The starting design was a nanobody modelled against a NIPSNAP family protein from Actinomycetes. It lay across a largely helical surface of the target, making contact through all three of its CDR loops and a little of its framework.

Target sequence, possibly one domain of the protein: MSSYELRIYDAVPGRMADLCSRFREHTLELFTEHGIESLGYWVDAQDANRLVYLLRHSDAEASWASFKDDERWLAVKAASEQSGPLTTGITSMFLTPTAFSSMQ

Starting nanobody: QVQLVETGGGLVQPGGSLRLSCTASGFIKRIKIGTWYRQAPGKQRELVAVILSYNGGTNYTDSVRGRFTISRDNTKNMVYLQMNSLKPEDTAVYYCNVDYSKSWGQGTQVTVSS

Computed backbone of the complex, before any changes:
Amino acid sequence: MSSYELRIYDAVPGRMADLCSRFREHTLELFTEHGIESLGYWVDAQDANRLVYLLRHSDAEASWASFKDDERWLAVKAASEQSGPLTTGITSMFLTPTAFSSMQ
Amino acid sequence: QVQLVETGGGLVQPGGSLRLSCTASGFIKRIKIGTWYRQAPGKQRELVAVILSYNGGTNYTDSVRGRFTISRDNTKNMVYLQMNSLKPEDTAVYYCNVDYSKSWGQGTQVTVSS
Repeated sequence: MSSYELRIYDAVPGRMADLCSRFREHTLELFTEHGIESLGYWVDAQDANRLVYLLRHSDAEASWASFKDDERWLAVKAASEQSGPLTTGITSMFLTPTAFSSMQ
Repeated sequence: QVQLVETGGGLVQPGGSLRLSCTASGFIKRIKIGTWYRQAPGKQRELVAVILSYNGGTNYTDSVRGRFTISRDNTKNMVYLQMNSLKPEDTAVYYCNVDYSKSWGQGTQVTVSS
């Protein structure tokens, strides 16, 4: 059964472009390799430093475990943050569709 | 598909230096990430160094930090590994990879012999 996950990244001021580049150049592809499906990526209309995205999982626990242990991801994260962290906070919320949602 | 060719390996004494080169071909528009791996006899292939094109950021495995330097040539699809202060423990076949390619080159042998 699919589960959905809403994630919110608060970028360090001045680092939003780097954060978005890491997603575009690396994270999205690695997500796909680990069974993490990207449904959409947005910037908060009231906060240009806030990236919001929606994921779909068949098995979120397994997918996150394998992604977090991927040495390629660990190396990319470390390389991208060589001059400091990209984010000040990350929020995650797991969601179940309502009966009236077009996404089931 | 991407073709990868590693060159620059050889036999060197402890404390010596070598410079490895990785040539990537097969109609890659731009390399996003360059990576060096190594595989010693009886061991699994391990990541050694990475370089990201969009910001030039790098990272190294702990055992080579401060001794090895990864770099790239933005005008040619090439990635390099400068290896200084070589130790016998660095003996391995070295492989490059670009852009998470599933294809691998033949690698280049580095032997550090005391």

Residues are numbered sequentially along each chain, not by an antibody scheme. In CDR1, Arg30 and Lys32 formed salt bridges with the target's Glu25 and Glu29, while Ile33 rested on its His26. In CDR2, Tyr54 covered the target's Asp18, Ser21 and Arg22, and Val50, Leu52 and Asn59 lined the target stretch from Ala75 to Ser80. The binder's Thr58 hydrogen-bonded to Gln82 in a target loop, and framework residue Leu47 met the target's Glu71 and Ala75. From CDR3, Tyr100 reached between the target's His26 and Arg72.

All the structures and binding changes here were computed by a predictive model, not measured. Each step mutated the best design so far, called the reference, and was compared with it.

The first step was Ile33Phe, at the CDR1 residue that leaned on the target's His26. The variant underperformed the starting design in silico. Phenylalanine kept that contact and also reached the target's Val76, but the neighbouring Lys32 lost its salt bridge to Glu29. The larger, rigid ring may have crowded the loop, and the extra contact evidently brought no net gain. Ile33 stayed.

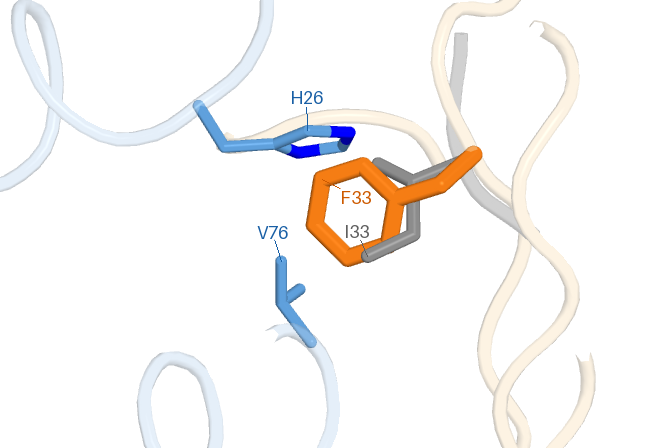
Ile33Phe beside the target's His26 and Val76, with the old side chain in gray, the new one in orange and target residues in blue. The close-ups each come from a single predicted structure, whose polar contacts are dashed; the text follows the consensus of the predictions, so the two can differ.

Next came Asp99Asn in CDR3, where the aspartate only grazed the target's Glu29. This mutation was predicted to strengthen binding, and the variant became the reference. Asparagine was just as peripheral, but elsewhere the binder's Leu52 picked up the target's His26, and Lys32 traded its close packing against Glu25 for a hydrogen bond to that residue's backbone. Asparagine is nearly the same shape as aspartate and carries no charge, so a plausible explanation is relief of repulsion near an acidic part of the target.

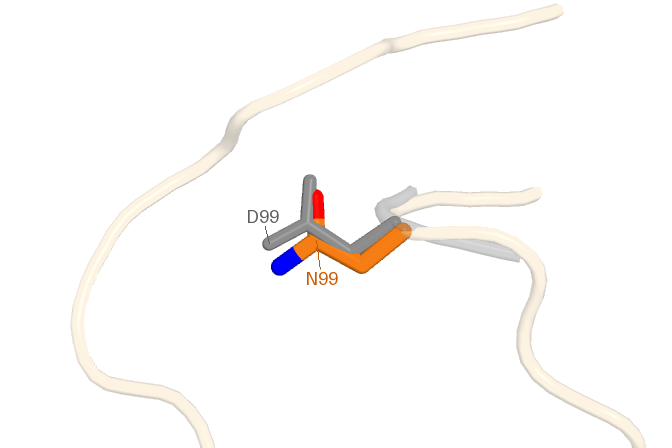
Asp99Asn, with no target residue close enough to be drawn.

Leu52Val then shortened a CDR2 side chain that nestled among the target's His26, Val76, Ala79 and Ser80. Predicted binding weakened sharply. Valine kept the other contacts but fell short of Ser80, which the binder's Tyr54 now touched. The binder's Leu47 and Asn59 also came away from Ala75 and Ala79, respectively. Valine is shorter than leucine and branches closer to the backbone, so it probably filled this spot poorly and disturbed the fit along the helix.

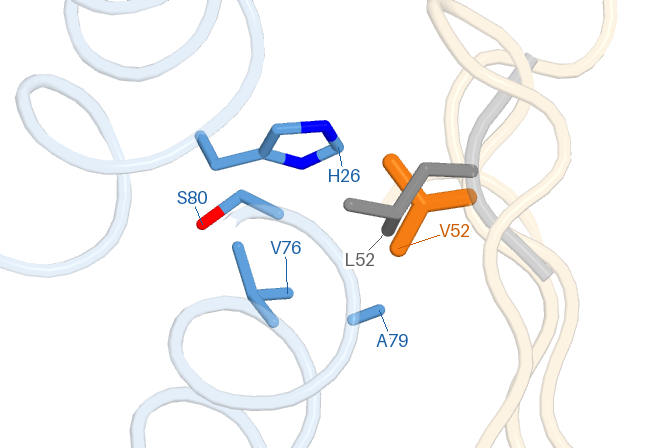
Leu52Val among the target's His26, Val76, Ala79 and Ser80.

The following step combined Val50Tyr with Leu52Val. In the reference, Val50 sat against the target's Ala75, close to where Leu52 met Val76 and Ala79. The pair underperformed by a wide margin in silico, and the model could not place the nanobody with confidence, leaving no new contacts to interpret. Tyrosine may be too large to fit against that helix. However, Leu52Val had been costly on its own, so all that can be said is that the tyrosine did not rescue it.

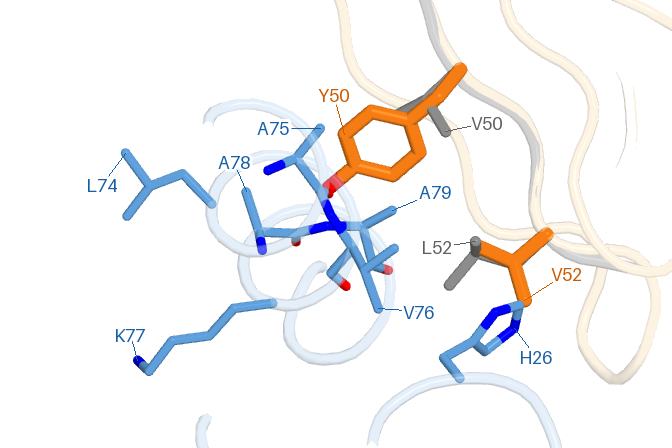
Val50Tyr and Leu52Val laid onto the earlier design's pose, near the target's His26 and Leu74 through Ala79.

Tyr100Ser altered a CDR3 residue that hydrogen-bonded to the target's His26 and lay against His26, Glu29, Leu30 and Arg72. It was predicted to weaken binding greatly. Serine retained only Arg72. The binder's Leu47 lost the target's Glu71 and Leu52 lost His26, although Val50 and Tyr54 gained contacts with Ala79 and Glu25. Serine has a hydroxyl but none of tyrosine's bulk, and removing the ring likely left a gap between the target's helices. Tyr100 remained in the reference.

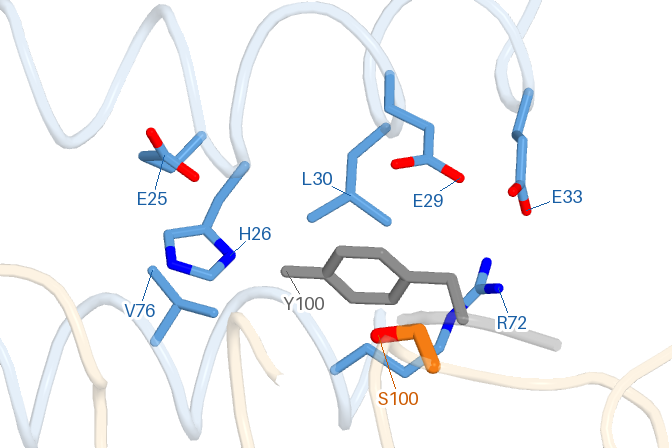
Tyr100Ser with the target's Glu25, His26, Glu29, Leu30, Glu33, Arg72 and Val76.

With Asn59Ser, the change fell on a CDR2 residue lying over the target's Ala78 and Ala79. Predicted binding was essentially unchanged. Serine touched both alanines and added Ala75. Alanine side chains offer no hydrogen-bonding partner, which may be why one small polar residue served as well as another. The mutation was not carried forward.

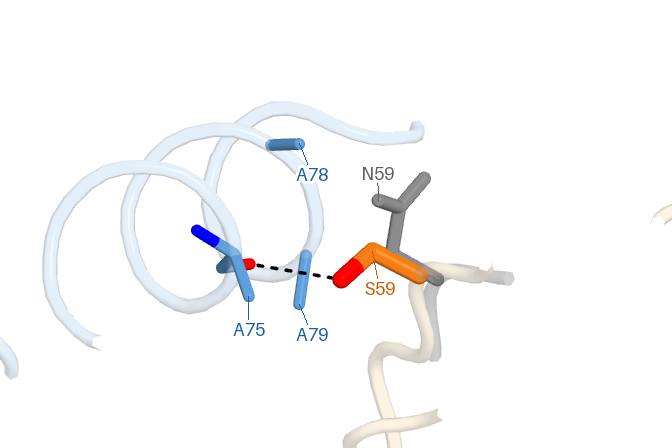
Asn59Ser against the target's Ala75, Ala78 and Ala79.

Lys102Glu reversed the charge of a CDR3 residue that made only glancing contact with the target's Glu33. The variant fell far below the reference in silico, and no reliable bound arrangement emerged. So faint a contact does not explain so large an effect. Charges act at a distance, though, and a glutamate here could have turned attraction to the target's Glu33 into repulsion. That reading would agree with the benefit of removing the negative charge at binder position 99.

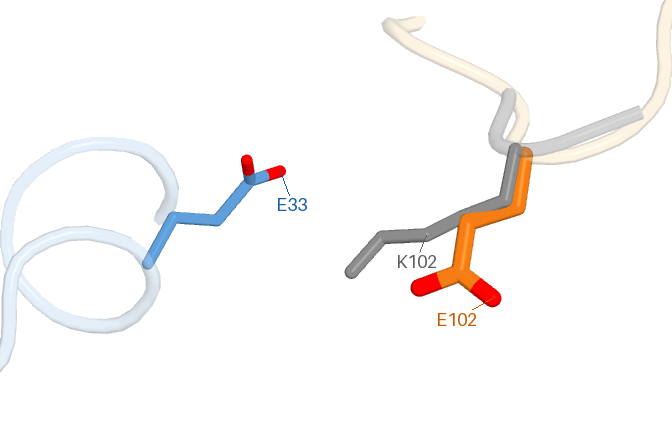
Lys102Glu laid onto the earlier design's pose, near the target's Glu33.

Ile33Ser and Tyr100Phe were then made together. Both original residues touched the target's His26, with the tyrosine also hydrogen-bonding to it and contacting Glu29, Leu30 and Arg72. The double mutant outperformed the reference in silico and replaced it. Ser33 only skimmed His26, while Phe100 settled against the target's Arg72 and Val76. The binder's Lys32 and Tyr54 both gained packing against Glu25, whereas Leu47 and Leu52 let go of Glu71 and His26.

Neither mutation was tried alone, so the credit cannot be assigned. Still, the hydrogen bond from position 100 was dispensable in this combination. Set beside the earlier serine at that position, the result suggests that the ring mattered more than the hydroxyl.

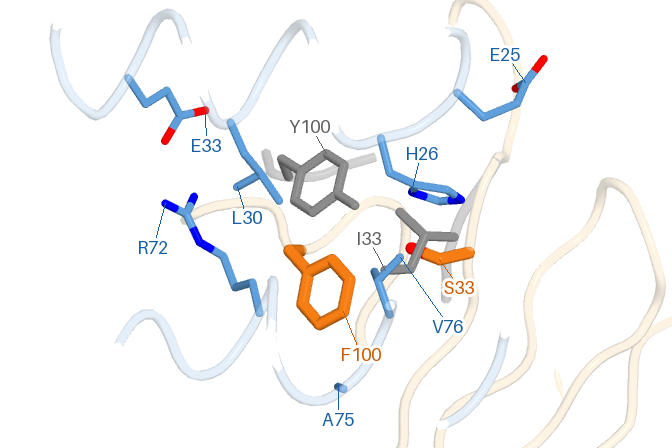
Ile33Ser and Tyr100Phe with nearby target residues, including His26, Arg72 and Val76.

Tyr54Phe removed the hydroxyl from a CDR2 ring that by now spanned the target's Asp18, Ser21, Arg22, Glu25 and His26. The model predicted stronger binding, making this the new reference. Phenylalanine held all of those contacts except Glu25. Next door, the binder's Asn55 moved against the target's Asp18 and formed hydrogen bonds to it and to the backbone of Ser80. A hydroxyl is costly to bury without a good partner, and losing it may have let the loop seat itself so that Asn55 could engage.

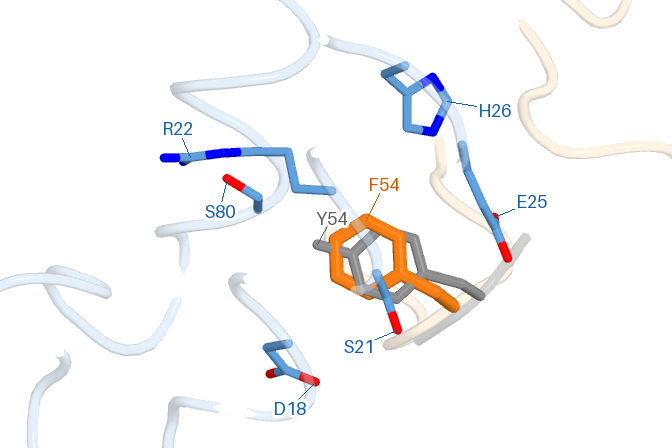
Tyr54Phe with the target's Asp18, Ser21, Arg22, Glu25, His26 and Ser80.

Back in CDR1, Lys32Asn replaced a residue that lay against the target's Glu25, hydrogen-bonded to its backbone and formed a salt bridge with Glu29. The variant performed on a par with the reference in silico. Asparagine preserved both interactions with Glu25 but not the salt bridge, and the binder's Phe54 gained a contact with the target's Ser80. Salt bridges exposed to water often contribute little, and this may have been such a case. Lys32 was kept.

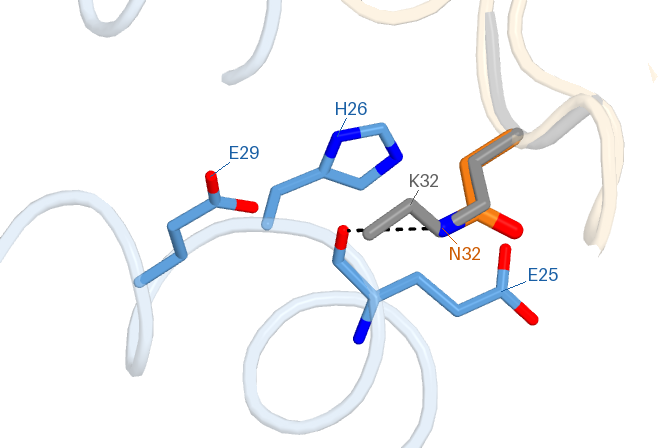
Lys32Asn beside the target's Glu25, His26 and Glu29.

Another step paired Ser33Pro with Phe54Ile. The serine was at the very edge of contact with the target's His26, and the phenylalanine covered Asp18, Ser21, Arg22 and His26. Together the mutations were predicted to weaken binding substantially. Pro33 pressed against His26, while Ile54 no longer reached it. The binder's Lys32 lost its hydrogen bond and salt bridge, and Asn55 fitted less closely against Asp18, although Leu47 regained the target's Ala75. Proline may have constrained CDR1 awkwardly, or isoleucine may have been a poor substitute for a flat ring. This variant could not separate the two.

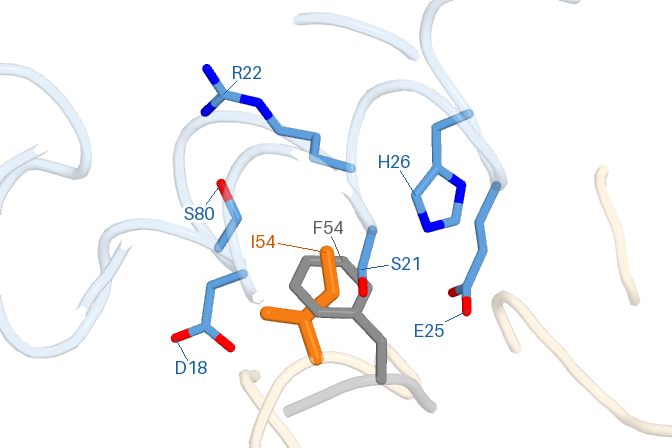
Phe54Ile with the target's Asp18, Ser21, Arg22, Glu25, His26 and Ser80.

Lys32Glu put an acid in place of the lysine that engaged the target's Glu25 and Glu29. It made no appreciable difference to predicted binding. The glutamate still lay against Glu25 despite their like charges, the hydrogen bond and salt bridge were gone, and the binder's Phe54 again touched the target's Ser80. Water may have screened the repulsion. Whatever the cause, charge reversal was tolerated here as it had not been at binder position 102.

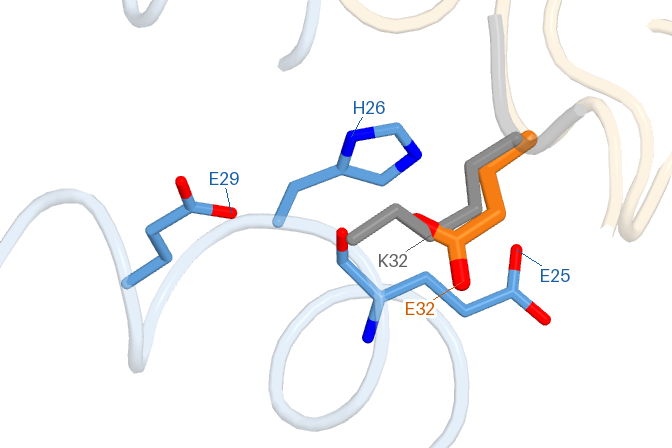
Lys32Glu near the target's Glu25, His26 and Glu29.

Lys32Leu gave the same position a hydrophobic side chain, replacing the lysine that bridged to the target's Glu29 and rested on Glu25. In silico, this variant roughly matched the reference, which stayed as it was. Leucine kept only the packing against Glu25. That contact was shared by the positive, negative, neutral polar and hydrophobic residues tried here, so position 32 appeared to need little specific chemistry.

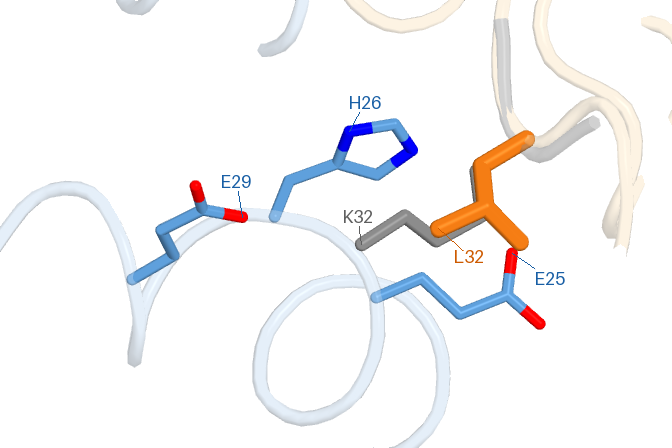
Lys32Leu next to the target's Glu25, His26 and Glu29.

Leu52Trp and Asn59Tyr brought large aromatic side chains into CDR2. The leucine had contacted the target's Val76, Ala79 and Ser80, and the asparagine its Ala78 and Ala79. The resulting design underperformed heavily in silico, and the nanobody shifted on the target. Trp52 left Val76, reached Asp18 and Arg22, and made a backbone hydrogen bond to His26. Tyr59 abandoned the alanines for Gln82. The binder's Phe100 gained the target's Ala75, but Lys32, Val50 and Phe54 lost their packing against Glu25, Ala75 and Asp18. The added bulk probably did not fit the original arrangement, though either mutation could have been responsible.

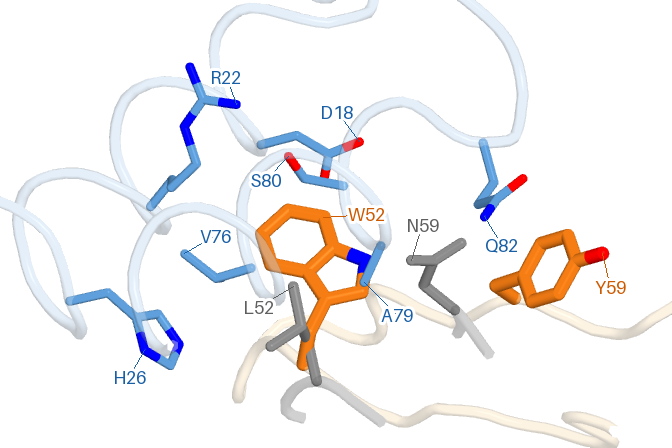
Leu52Trp and Asn59Tyr with the target's Asp18, Arg22, His26, Val76, Ala79, Ser80 and Gln82.

Asn55Leu changed the CDR2 residue that hydrogen-bonded to the target's Asp18 and the backbone of Ser80. Weaker binding was predicted, and the asparagine stayed. Leucine, which is similar in size, still touched both target residues but could not hydrogen-bond through its side chain. The likely lesson is that this position contributed through its polar amide, and that simply occupying the space was not enough.

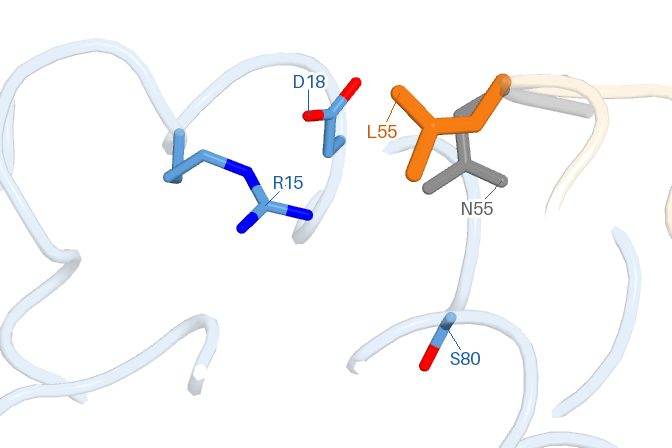
Asn55Leu near the target's Arg15, Asp18 and Ser80.

Arg30Lys swapped one basic residue for another where CDR1 formed a salt bridge with the target's Glu25. Predicted binding held about level, and the reference was retained. Lysine made the same salt bridge, suggesting that arginine's particular shape was not needed. Since both residues are positive, the step did not test whether the charge itself mattered.

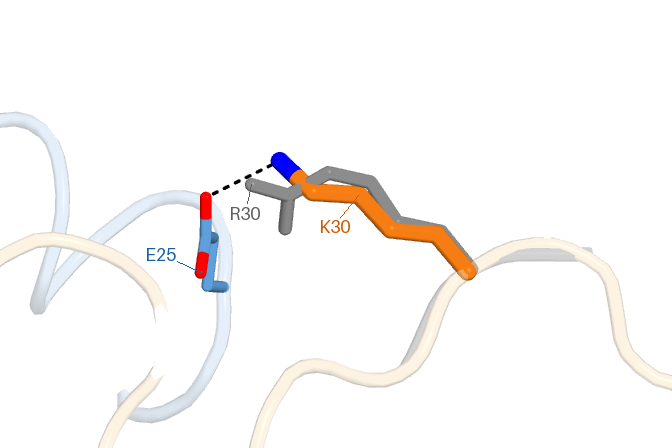
Arg30Lys beside the target's Glu25.

The best design overall was the reference established by Tyr54Phe, carrying Ile33Ser, Tyr54Phe, Asp99Asn and Tyr100Phe. It far outperformed the starting nanobody in silico, and its interface was modelled with confidence.

Final nanobody: QVQLVETGGGLVQPGGSLRLSCTASGFIKRIKSGTWYRQAPGKQRELVAVILSFNGGTNYTDSVRGRFTISRDNTKNMVYLQMNSLKPEDTAVYYCNVNFSKSWGQGTQVTVSS

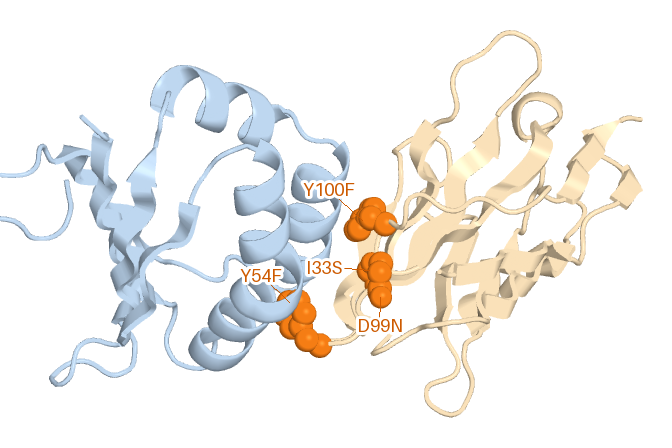
The whole final complex, with the target in pale blue, the binder in pale orange and the side chains that differ from the start as orange spheres.

For this target, the predictions favor an interface carried by well-fitted hydrophobic side chains with a polar anchor beside them. They favor leucine at binder position 52 against the target's Val76, Ala79 and Ser80, phenylalanine at 54 over Asp18, Ser21, Arg22 and His26, and an aromatic ring at 100 against Arg72 and Val76. Asparagine at 55 supplies the anchor, hydrogen-bonding to the target's Asp18 and Ser80 backbone. Near the target's Glu29 and Glu33, they favor neutral asparagine at binder position 99 and keeping lysine at 102.

There was more freedom elsewhere: position 32 accepted varied chemistry, 30 took either basic residue, and 59 took either small polar one. The predictions argue against shrinking positions 52 or 100, replacing Asn55 with a hydrophobe, putting phenylalanine at 33, or placing acids at 99 or 102. Large aromatics at 50, 52 and 59, proline at 33 and isoleucine at 54 also deserve caution, though each was tried only as part of a pair.